# Minibinder swaps at the surface of a bacterial CheW-like domain

The target is a bacterial CheW-like domain-containing protein.

Target sequence: MVAGDEAKLLELLPEGRALRQDDLIQIVADAHIAPLPAAGREWAGVANLRGNLIGVVDLGFMLSGEPTVDGLLVAVHGAGLEYGVLCDGISGPRNLPAADDLPDDRAPDDPEWLQPAPPGEPRVIDTTLLLEDPRLQAAT

Starting minibinder: PSEKEKNLEEFRKISNEIDELLDDGKLKEAMEKFTKDIEDGKDKFADYKYIETLKMALEVVKSKL

Structure prediction before any mutation:
């Protein structure tokens, strides 16, 4: 290992996005998710992980507009909270690019929680900023 | 058992009951139980539970009722 490579990514399927391994609590295959029909499609529902109820965000839907089917539940930390993200799958780990390698630019329509990345590198999801997405909030 | 362990077991029991209500399609009953047993009942779960994302989702549901 290159000395001091302390950050690792877990890449989501389909390619191009990643979670930081340090944000990951656990990966749950075949998770049961109780639906919340009126919460909007961005909320996949509620998972009970050994008596710990967490909200589950359909990350696949938020990225693509298509609800995730038969997905993988990834429990994460963000904003001092625990919650789940639902995606089609995950692979890795791989090394996080050094901060100096990250471009400053964002596409105009990118959500704030989707970090910029050099060409060929996955875009890292900021699990704290994800929860601030207006699509996950009650209307005012 | 410690006070912390007792509170954890109570939280898990309430969580399992809410989960069953949601699975049965009893959304309003699940929301009422969450309010009564978690939010209104005691501050004893405030520091332990990280169910604020469930609360966020339920607030979206409430805003549409």
């Amino acid at each position: 290992m290159v000395a001091g490579d302390e950050a690792k990514l877990l890449e989501l399927l389909p390619e191009g996005r990643a979670l930081r391994q340090d944000d990951l609590i656990q990966i749950v295959a075949d998770a049961h998710i109780a639906p919340l029909p009126a919460a909007g499609r961005e909320w996949a529902g509620v998972a009970n992980l050994r008596g710990n109820l967490i909200g589950v965000v359909d990350l696949g839907f938020m990225l693509s507009g298509e609800p995730t089917v038969d997905g993988l539940l990834v429990a994460v930390h963000g904003a001092g909270l625990e919650y789940g993200v639902l995606c089609d799958g995950i692979s890795g780990p791989r090394n996080l690019p050094a901060a100096d390698d990250l471009p400053d630019d964002r596409a105009p329509d990118d959500p704030e929680w989707l970090q910029p990345a050099p060409p060929g590198e996955p875009r890292v999801i900021d699990t704290t900023l994800l929860l601030e997405d207006p699509r996950l909030q009650a209307a005012t | 058992p410690s006070e912390k362990e007792k509170n954890l077991e109570e939280f898990r029991k309430i969580s399992n009951e809410i989960d069953e209500l949601l699975d049965d399609g009893k959304l309003k009953e699940a929301m009422e139980k969450f309010t009564k047993d978690i939010e209104d009942g005691k501050d004893k779960f405030a520091d332990y539970k990280y169910i604020e994302t469930l609360k966020m989702a339920l607030e979206v549901v409430k805003s549409k009722l």

All structures and outcomes here are computed; none is measured in an experiment.

## Helix 3 and the target's Glu82

The first design carries p.Tyr50Asp, replacing a binder ring that rests against target Glu82. Predicted binding is weaker, and no reliable pose emerges. Aspartate probably loses the ring's packing while bringing one negative charge close to another.

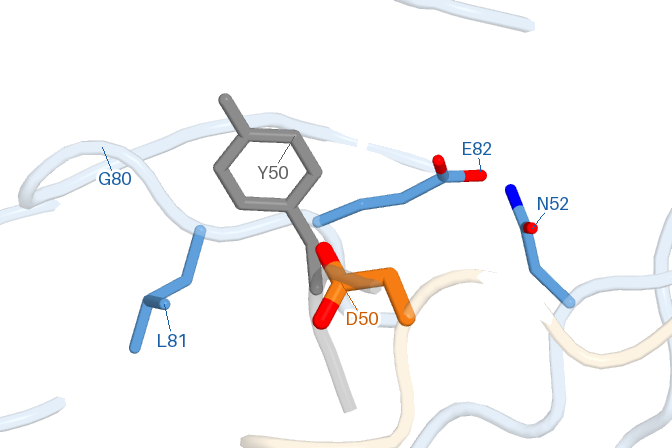
p.Tyr50Asp near target Leu81 and Glu82, with the old side chain gray, the new one orange and target residues blue. Here and below, any dashes link polar atoms that lie close in one sampled model; some don't hold up in repeat predictions, and the text doesn't count them.

Next come p.Thr53Tyr and p.Met56Tyr. The threonine hydrogen-bonds to the target's Gly55 backbone and touches its Leu81, Tyr83 and Leu131; the methionine lies against target Trp43 and Leu131. Computed binding goes down sharply. The pose is too uncertain to read, but the rings may overcrowd this face of the helix.

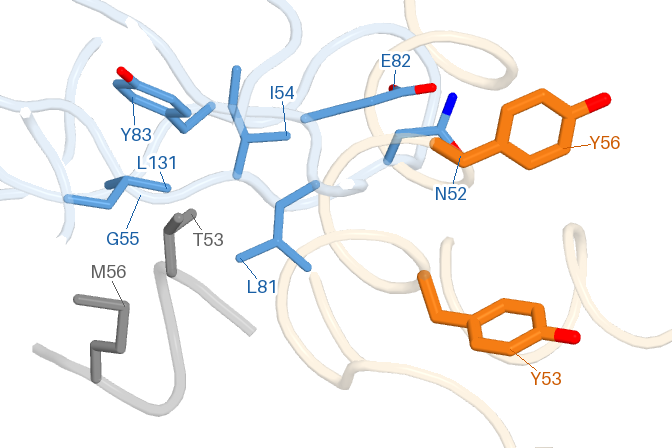
p.Thr53Tyr and p.Met56Tyr, laid onto the earlier pose, near target Gly55, Leu81, Tyr83 and Leu131.

## Contacts around the target's 46–55 hairpin

In helix 1, p.Phe11Tyr is paired with p.Asp19Phe. The old phenylalanine grazes target Gly51 and Asn52, and the aspartate leans on target Asn48. Predicted binding is stronger, so this design becomes the reference, the one later swaps build on. Binder Tyr11 meets target Asn52, while binder Phe19 spreads across target His32, Ala34, Ala47, Asn48 and Leu53. Covering that partly nonpolar patch with a ring is the likelier source of the gain, though neither swap is tested alone.

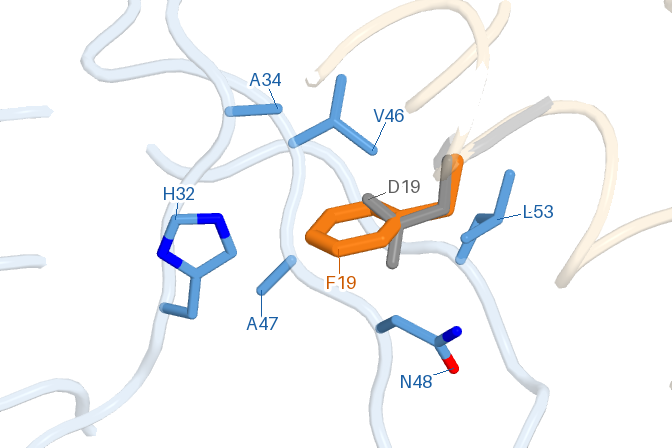
p.Asp19Phe among target His32, Ala34, Val46, Ala47, Asn48 and Leu53.

The following design combines p.Ser15Glu, p.Leu54Glu and p.Ala57Pro. The serine bonds to the target's Gly51 backbone, both it and the leucine touch target Leu53, the leucine also reaches target Val46, and the alanine sits on target Trp43. The predicted effect is strongly negative, with no dependable pose. Charges against nonpolar side chains and a proline within a helix are all plausible causes.

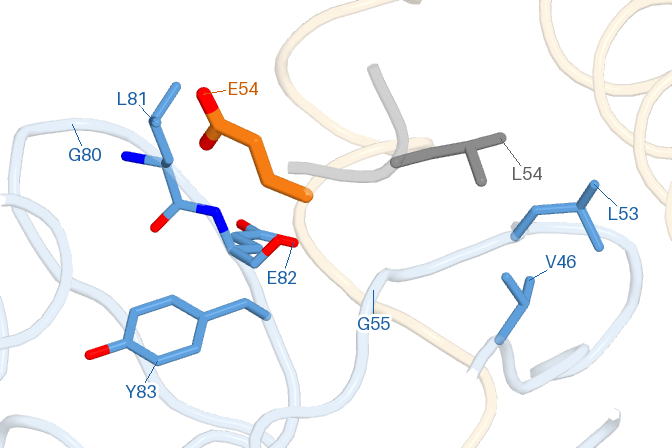
p.Leu54Glu, laid onto the earlier pose, near target Val46 and Leu53.

The swap p.Phe45Tyr alters a binder loop residue with no lasting target contact. It is predicted to be harmless, and the reference stays. The tyrosine finds no partner on the target either, so its hydroxyl presumably adds little.

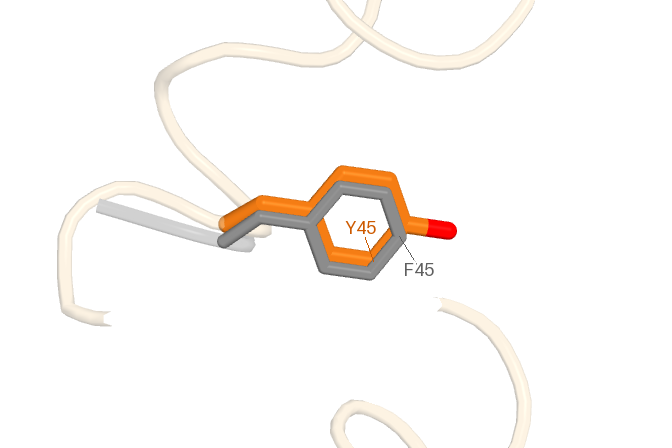
p.Phe45Tyr, with no target residue close enough to be drawn.

With p.Asn16Glu and p.Val60Ala, the binder changes an asparagine bonded to target Asn48 and a valine touching target Ala39, Gln137 and Ala138. Computed binding holds level. Glutamate keeps the hydrogen bond, while alanine only brushes the target. Binder Ser63 gains contacts with target Ala138 and Ala139, perhaps offsetting losses such as binder Ser15's hydrogen bond.

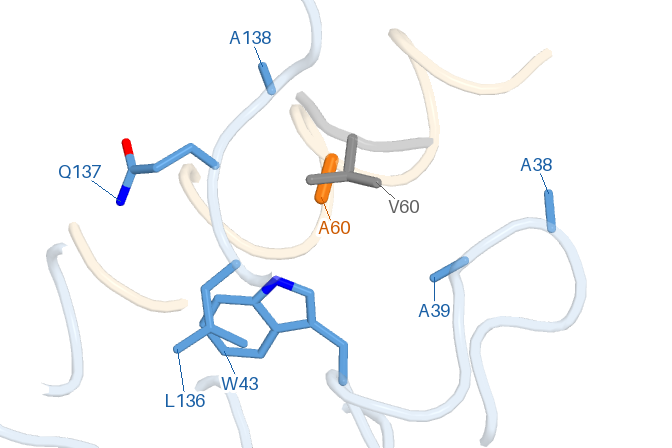
p.Val60Ala near target Trp43, Leu136, Gln137 and Ala138.

Then p.Arg12Pro, p.Phe19Tyr and p.Lys64Tyr arrive together. The arginine bonds to the target's Arg50 backbone and touches its Gly51, the phenylalanine covers the patch around target Asn48, and the lysine skims target Ala38 to Gly40. The combination is predicted to be harmful. Binder Tyr19 keeps the ring's contacts and adds a bond to the target's His32 backbone, and binder Tyr64 rests on target Ala38. Proline still touches target Gly51 but loses the hydrogen bond; its strain on helix 1 is my main suspect.

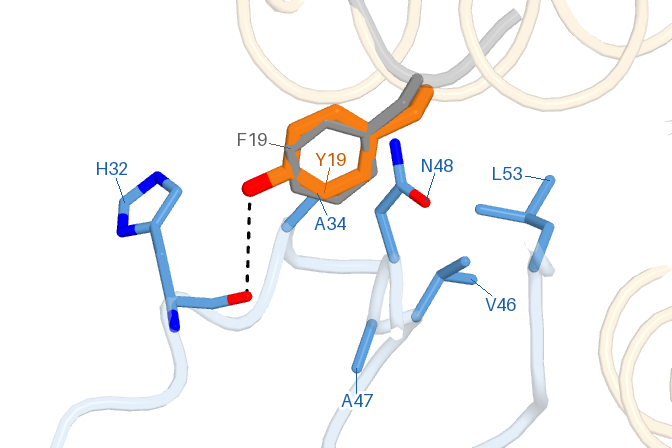
p.Phe19Tyr beside target His32, Ala34, Asn48 and Leu53.

Another design pairs p.Ser15Ile with p.Leu54Ala, changing the serine bonded to target Gly51 and the leucine on target Val46 and Leu53. Predicted binding is about the same. Isoleucine trades the bond for packing on target Asn52 and Leu53, and alanine touches target Leu53 and Ile54. Bulk added on one helix may make up for bulk removed from the other.

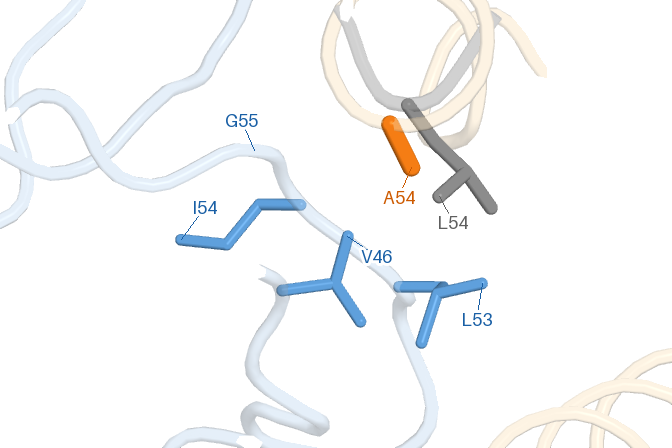
p.Leu54Ala near target Val46, Leu53, Ile54 and Gly55.

On its own, p.Arg12Phe removes the arginine that bonds to the target's Arg50 backbone and touches its Gly51. The predicted effect is neutral. The ring keeps only the glycine contact, suggesting that the hydrogen bond is dispensable.

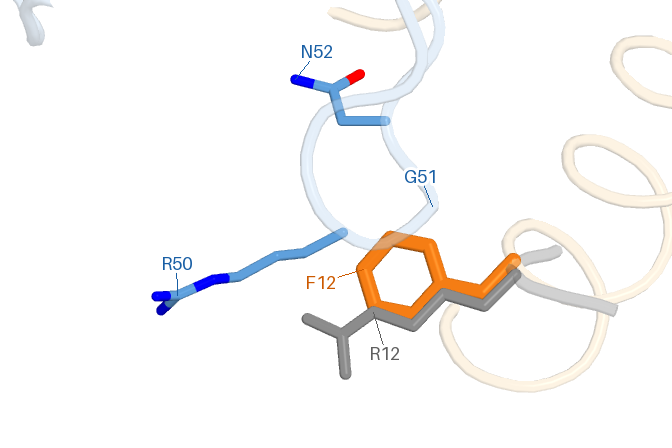
p.Arg12Phe beside target Arg50, Gly51 and Asn52.

## Where the helices meet target Gly51, Leu81 and Trp43

The next design brings p.Arg12Ile, p.Glu52Lys and p.Thr53Asn. The arginine contacts target Arg50 and Gly51, and the glutamate lies on target Leu81. The threonine bonds to the backbone of target Gly55 and Glu82 and touches target Leu81, Tyr83 and Leu131. Computed binding goes up, and this becomes the reference.

The binder shifts on the target. Its Ile12 stays on target Gly51, its Lys52 bonds to the target's Gly80 backbone, and its Asn53 bonds to target Asn52 and to both the side chain and backbone of target Glu82. Binder Lys49 now forms a salt bridge with that glutamate. An amide that both donates and accepts hydrogen bonds, with more positive charge nearby, plausibly suits this acidic spot, but the credit belongs to the swaps as a group.

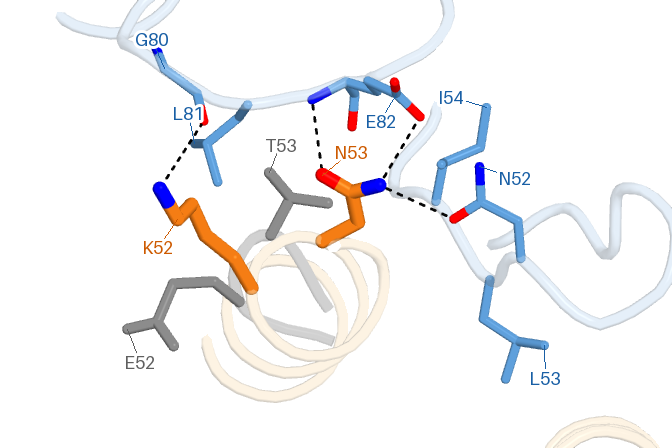
p.Thr53Asn and p.Glu52Lys near target Asn52, Gly80 and Glu82, with the old binder laid onto the new pose.

In this pose, p.Tyr50Lys and p.Met56Trp replace a tyrosine on target Asn52 and a methionine on target Trp43 and Leu81. Predicted binding is weaker. The new lysine pairs with target Glu82 and the tryptophan also reaches target Leu131, but binder Lys49 loses its salt bridge and binder Asn53 loses a bond to that glutamate. The new contacts seem to displace existing ones.

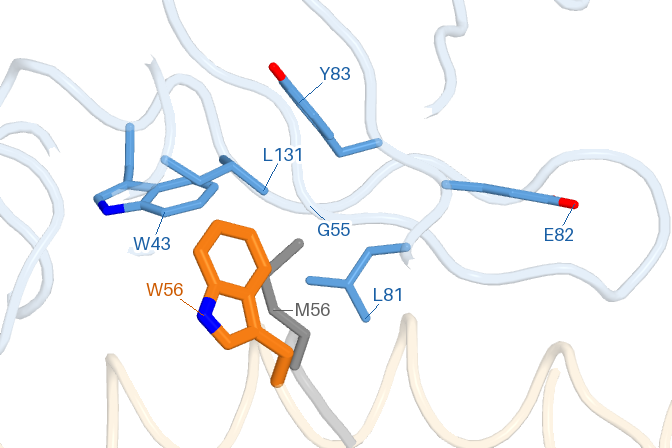
p.Met56Trp near target Trp43, Leu81 and Leu131.

The swaps p.Leu22His and p.Val60Phe change a leucine on target Val46 and a valine on target Leu36 and Trp43. They are predicted to be very harmful, and the binder has no well-defined placement. Histidine may be too polar for its site, or phenylalanine too large for its own.

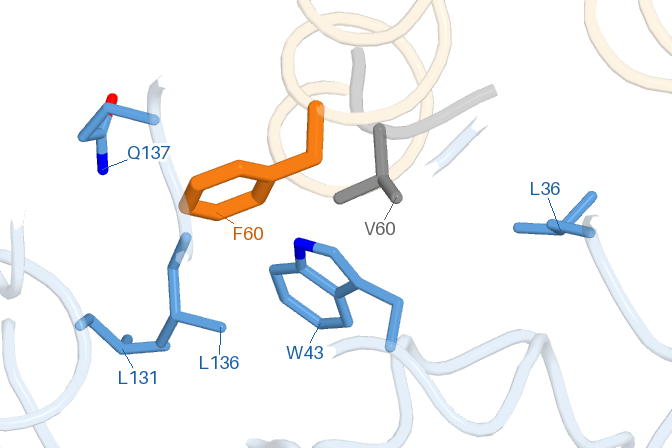
p.Val60Phe near target Leu36, Trp43 and Leu131.

Next are p.Tyr11Phe, p.Phe19Ile and p.Asn53Thr. The tyrosine by now only grazes target Gly51, the phenylalanine spans the patch from target His32 to Leu53, and the asparagine bonds to target Asn52 and Glu82. Computed binding goes down steeply. The pose moves, with binder Phe11 still peripheral and binder Thr53 back in its earlier contacts. Isoleucine keeps target Ala34, Val46 and Leu53 but misses His32, Ala47 and Asn48. Losing the ring's coverage and the amide's bonds together probably explains the drop.

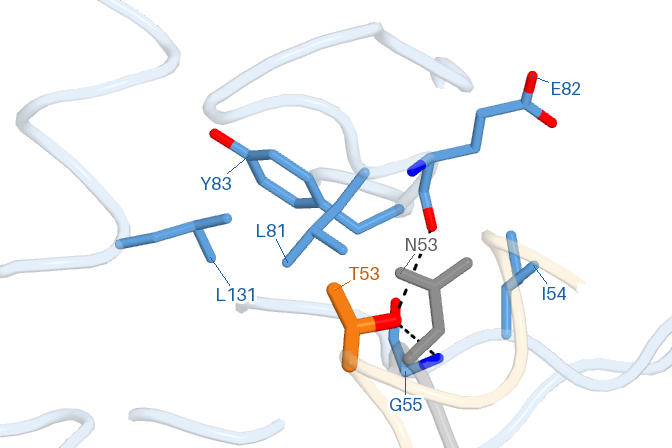
p.Asn53Thr near target Gly55, Leu81, Glu82 and Tyr83, with the old binder laid onto the new pose.

## The target's 32–37 loop and the neighboring surface

The pair p.Ile12Met and p.Asp23Glu alters the isoleucine on target Gly51 and an aspartate that bonds to target His32 and packs against it and Ala34. The predicted effect is strongly negative. Methionine keeps the glycine contact, and glutamate keeps the bond but not the packing; binder Asn53 also loses a bond to target Glu82. These modest changes do not readily explain so large a drop.

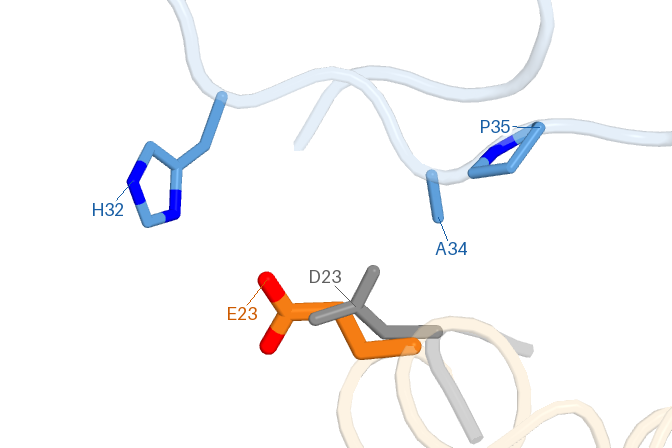
p.Asp23Glu beside target His32, Ala34 and Pro35.

The single swap p.Ala57Thr enlarges a binder residue resting on target Val46. Computed binding scarcely moves. Threonine touches target Gly55 instead, and small packing gains elsewhere may balance a lost bond between binder Asn53 and target Glu82.

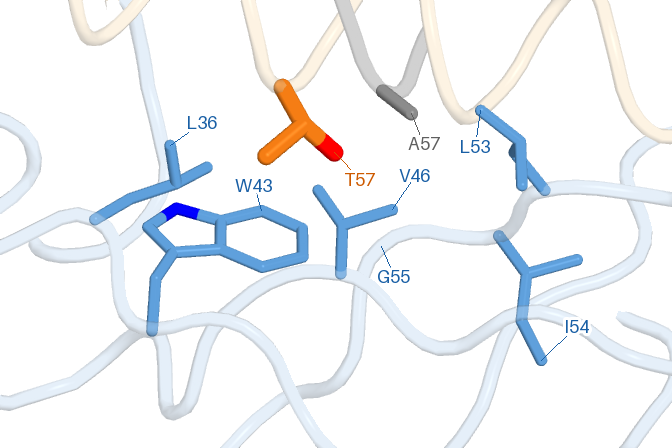
p.Ala57Thr near target Val46, Ile54 and Gly55.

In helix 2, p.Leu27His replaces a leucine that only just reaches target Pro37. The swap is predicted to be helpful and gives the new reference. Histidine packs against that proline and bonds to the target's Pro35 backbone, while binder Val61 and Leu65 also close onto target Pro37. A flat ring with a hydrogen-bond donor seems well matched to a loop offering a proline ring and a backbone carbonyl.

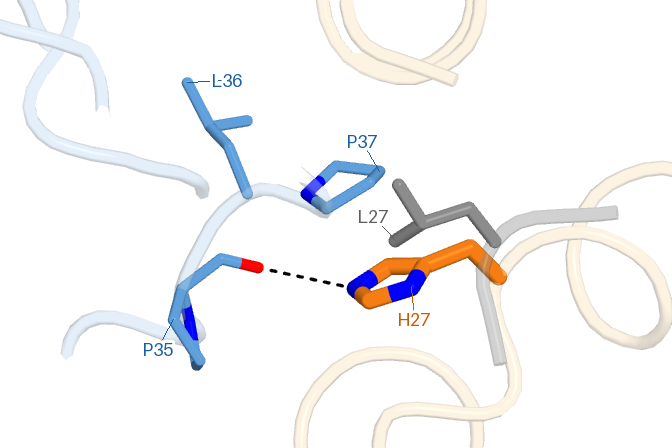
p.Leu27His beside target Pro35, Leu36 and Pro37.

With p.Asp23Val and p.Tyr50Leu, the binder gives up the aspartate bonded to target His32 and the tyrosine on target Asn52. Predicted binding is essentially unchanged. Valine packs on target His32 and Ala34 without the bond, and leucine keeps the asparagine contact, so packing may be enough at both sites.

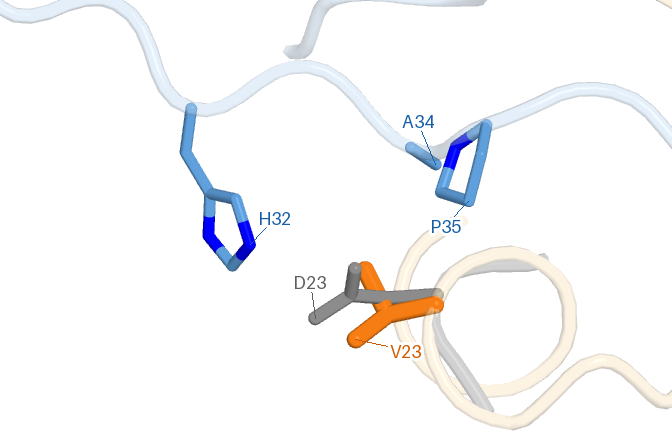
p.Asp23Val beside target His32, Ala34 and Pro35.

Another design joins p.Tyr11Phe, p.Tyr50Leu and p.Val60Ile. The old residues respectively skim target Gly51, touch target Asn52, and lie on target Leu36 and Trp43. Together the swaps are predicted to be harmless, with no gain. Each new side chain keeps the same partners, suggesting that neither tyrosine hydroxyl matters much.

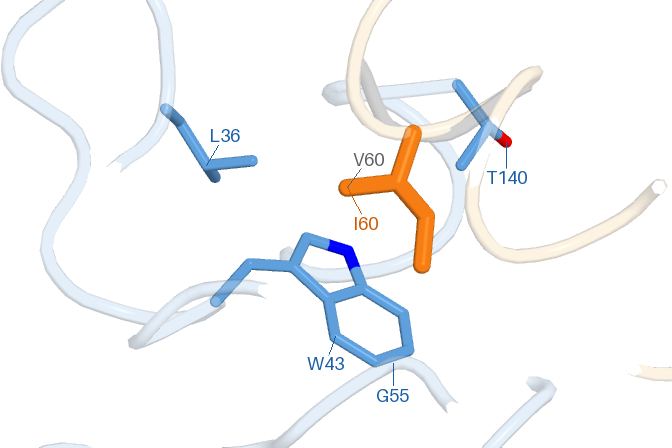
p.Val60Ile near target Leu36, Trp43 and Thr140.

Taken alone, p.Val60Ile lengthens the valine on target Leu36 and Trp43. The predicted effect is neutral. Isoleucine keeps both contacts, although binder Ala57 loses touch with target Ile54; the extra carbon apparently fits without adding anything.

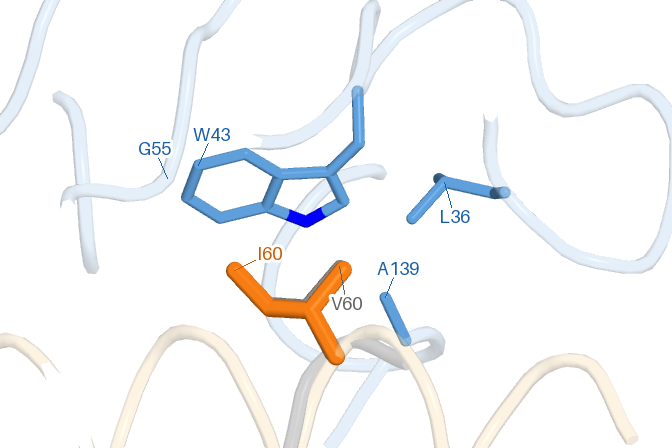
p.Val60Ile near target Leu36, Trp43 and Ala139.

## The whole interface

The best design overall is the reference that gained p.Leu27His, which also retains p.Phe11Tyr, p.Arg12Ile, p.Asp19Phe, p.Glu52Lys and p.Thr53Asn. Its predicted binding is far stronger than the starting design's, and its interface is modelled with confidence.

Final minibinder: PSEKEKNLEEYIKISNEIFELLDDGKHKEAMEKFTKDIEDGKDKFADYKYIKNLKMALEVVKSKL

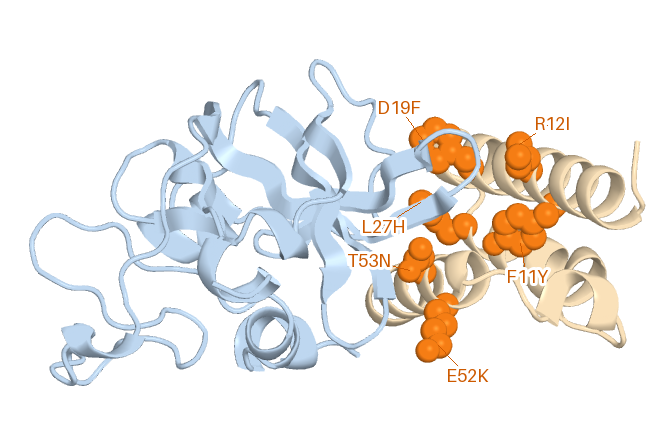
The final complex, with the target pale blue, the binder pale orange and side chains that differ from the start as orange spheres.

The predictions favor a binder with phenylalanine at position 19, covering the target's patch around His32, Ala34, Asn48 and Leu53, and histidine at 27, meeting the target's Pro35 backbone and Pro37 ring. Around target Glu82 they favor hydrogen bonding and positive charge, supplied by binder Asn53, Lys49 and Lys52. Only the histidine's benefit is isolated by a single swap.

Between these sites, the models favor small or medium nonpolar side chains at binder positions 22, 54, 56, 57 and 60, against target Leu36, Trp43, Val46, Leu53 and Leu81. Position 57 also accepts threonine, and there is some latitude at 11, 12, 15, 16, 23 and 50.

The clearest thing to avoid is aspartate at binder position 50, near target Glu82. Predicted binding also falls in designs with helical prolines, glutamates at 15 and 54, histidine at 22, large rings at 53, 56 or 60, isoleucine at 19 with threonine at 53, or methionine at 12 with glutamate at 23. Those swaps come in combinations, so each remains a suspect rather than an established cause.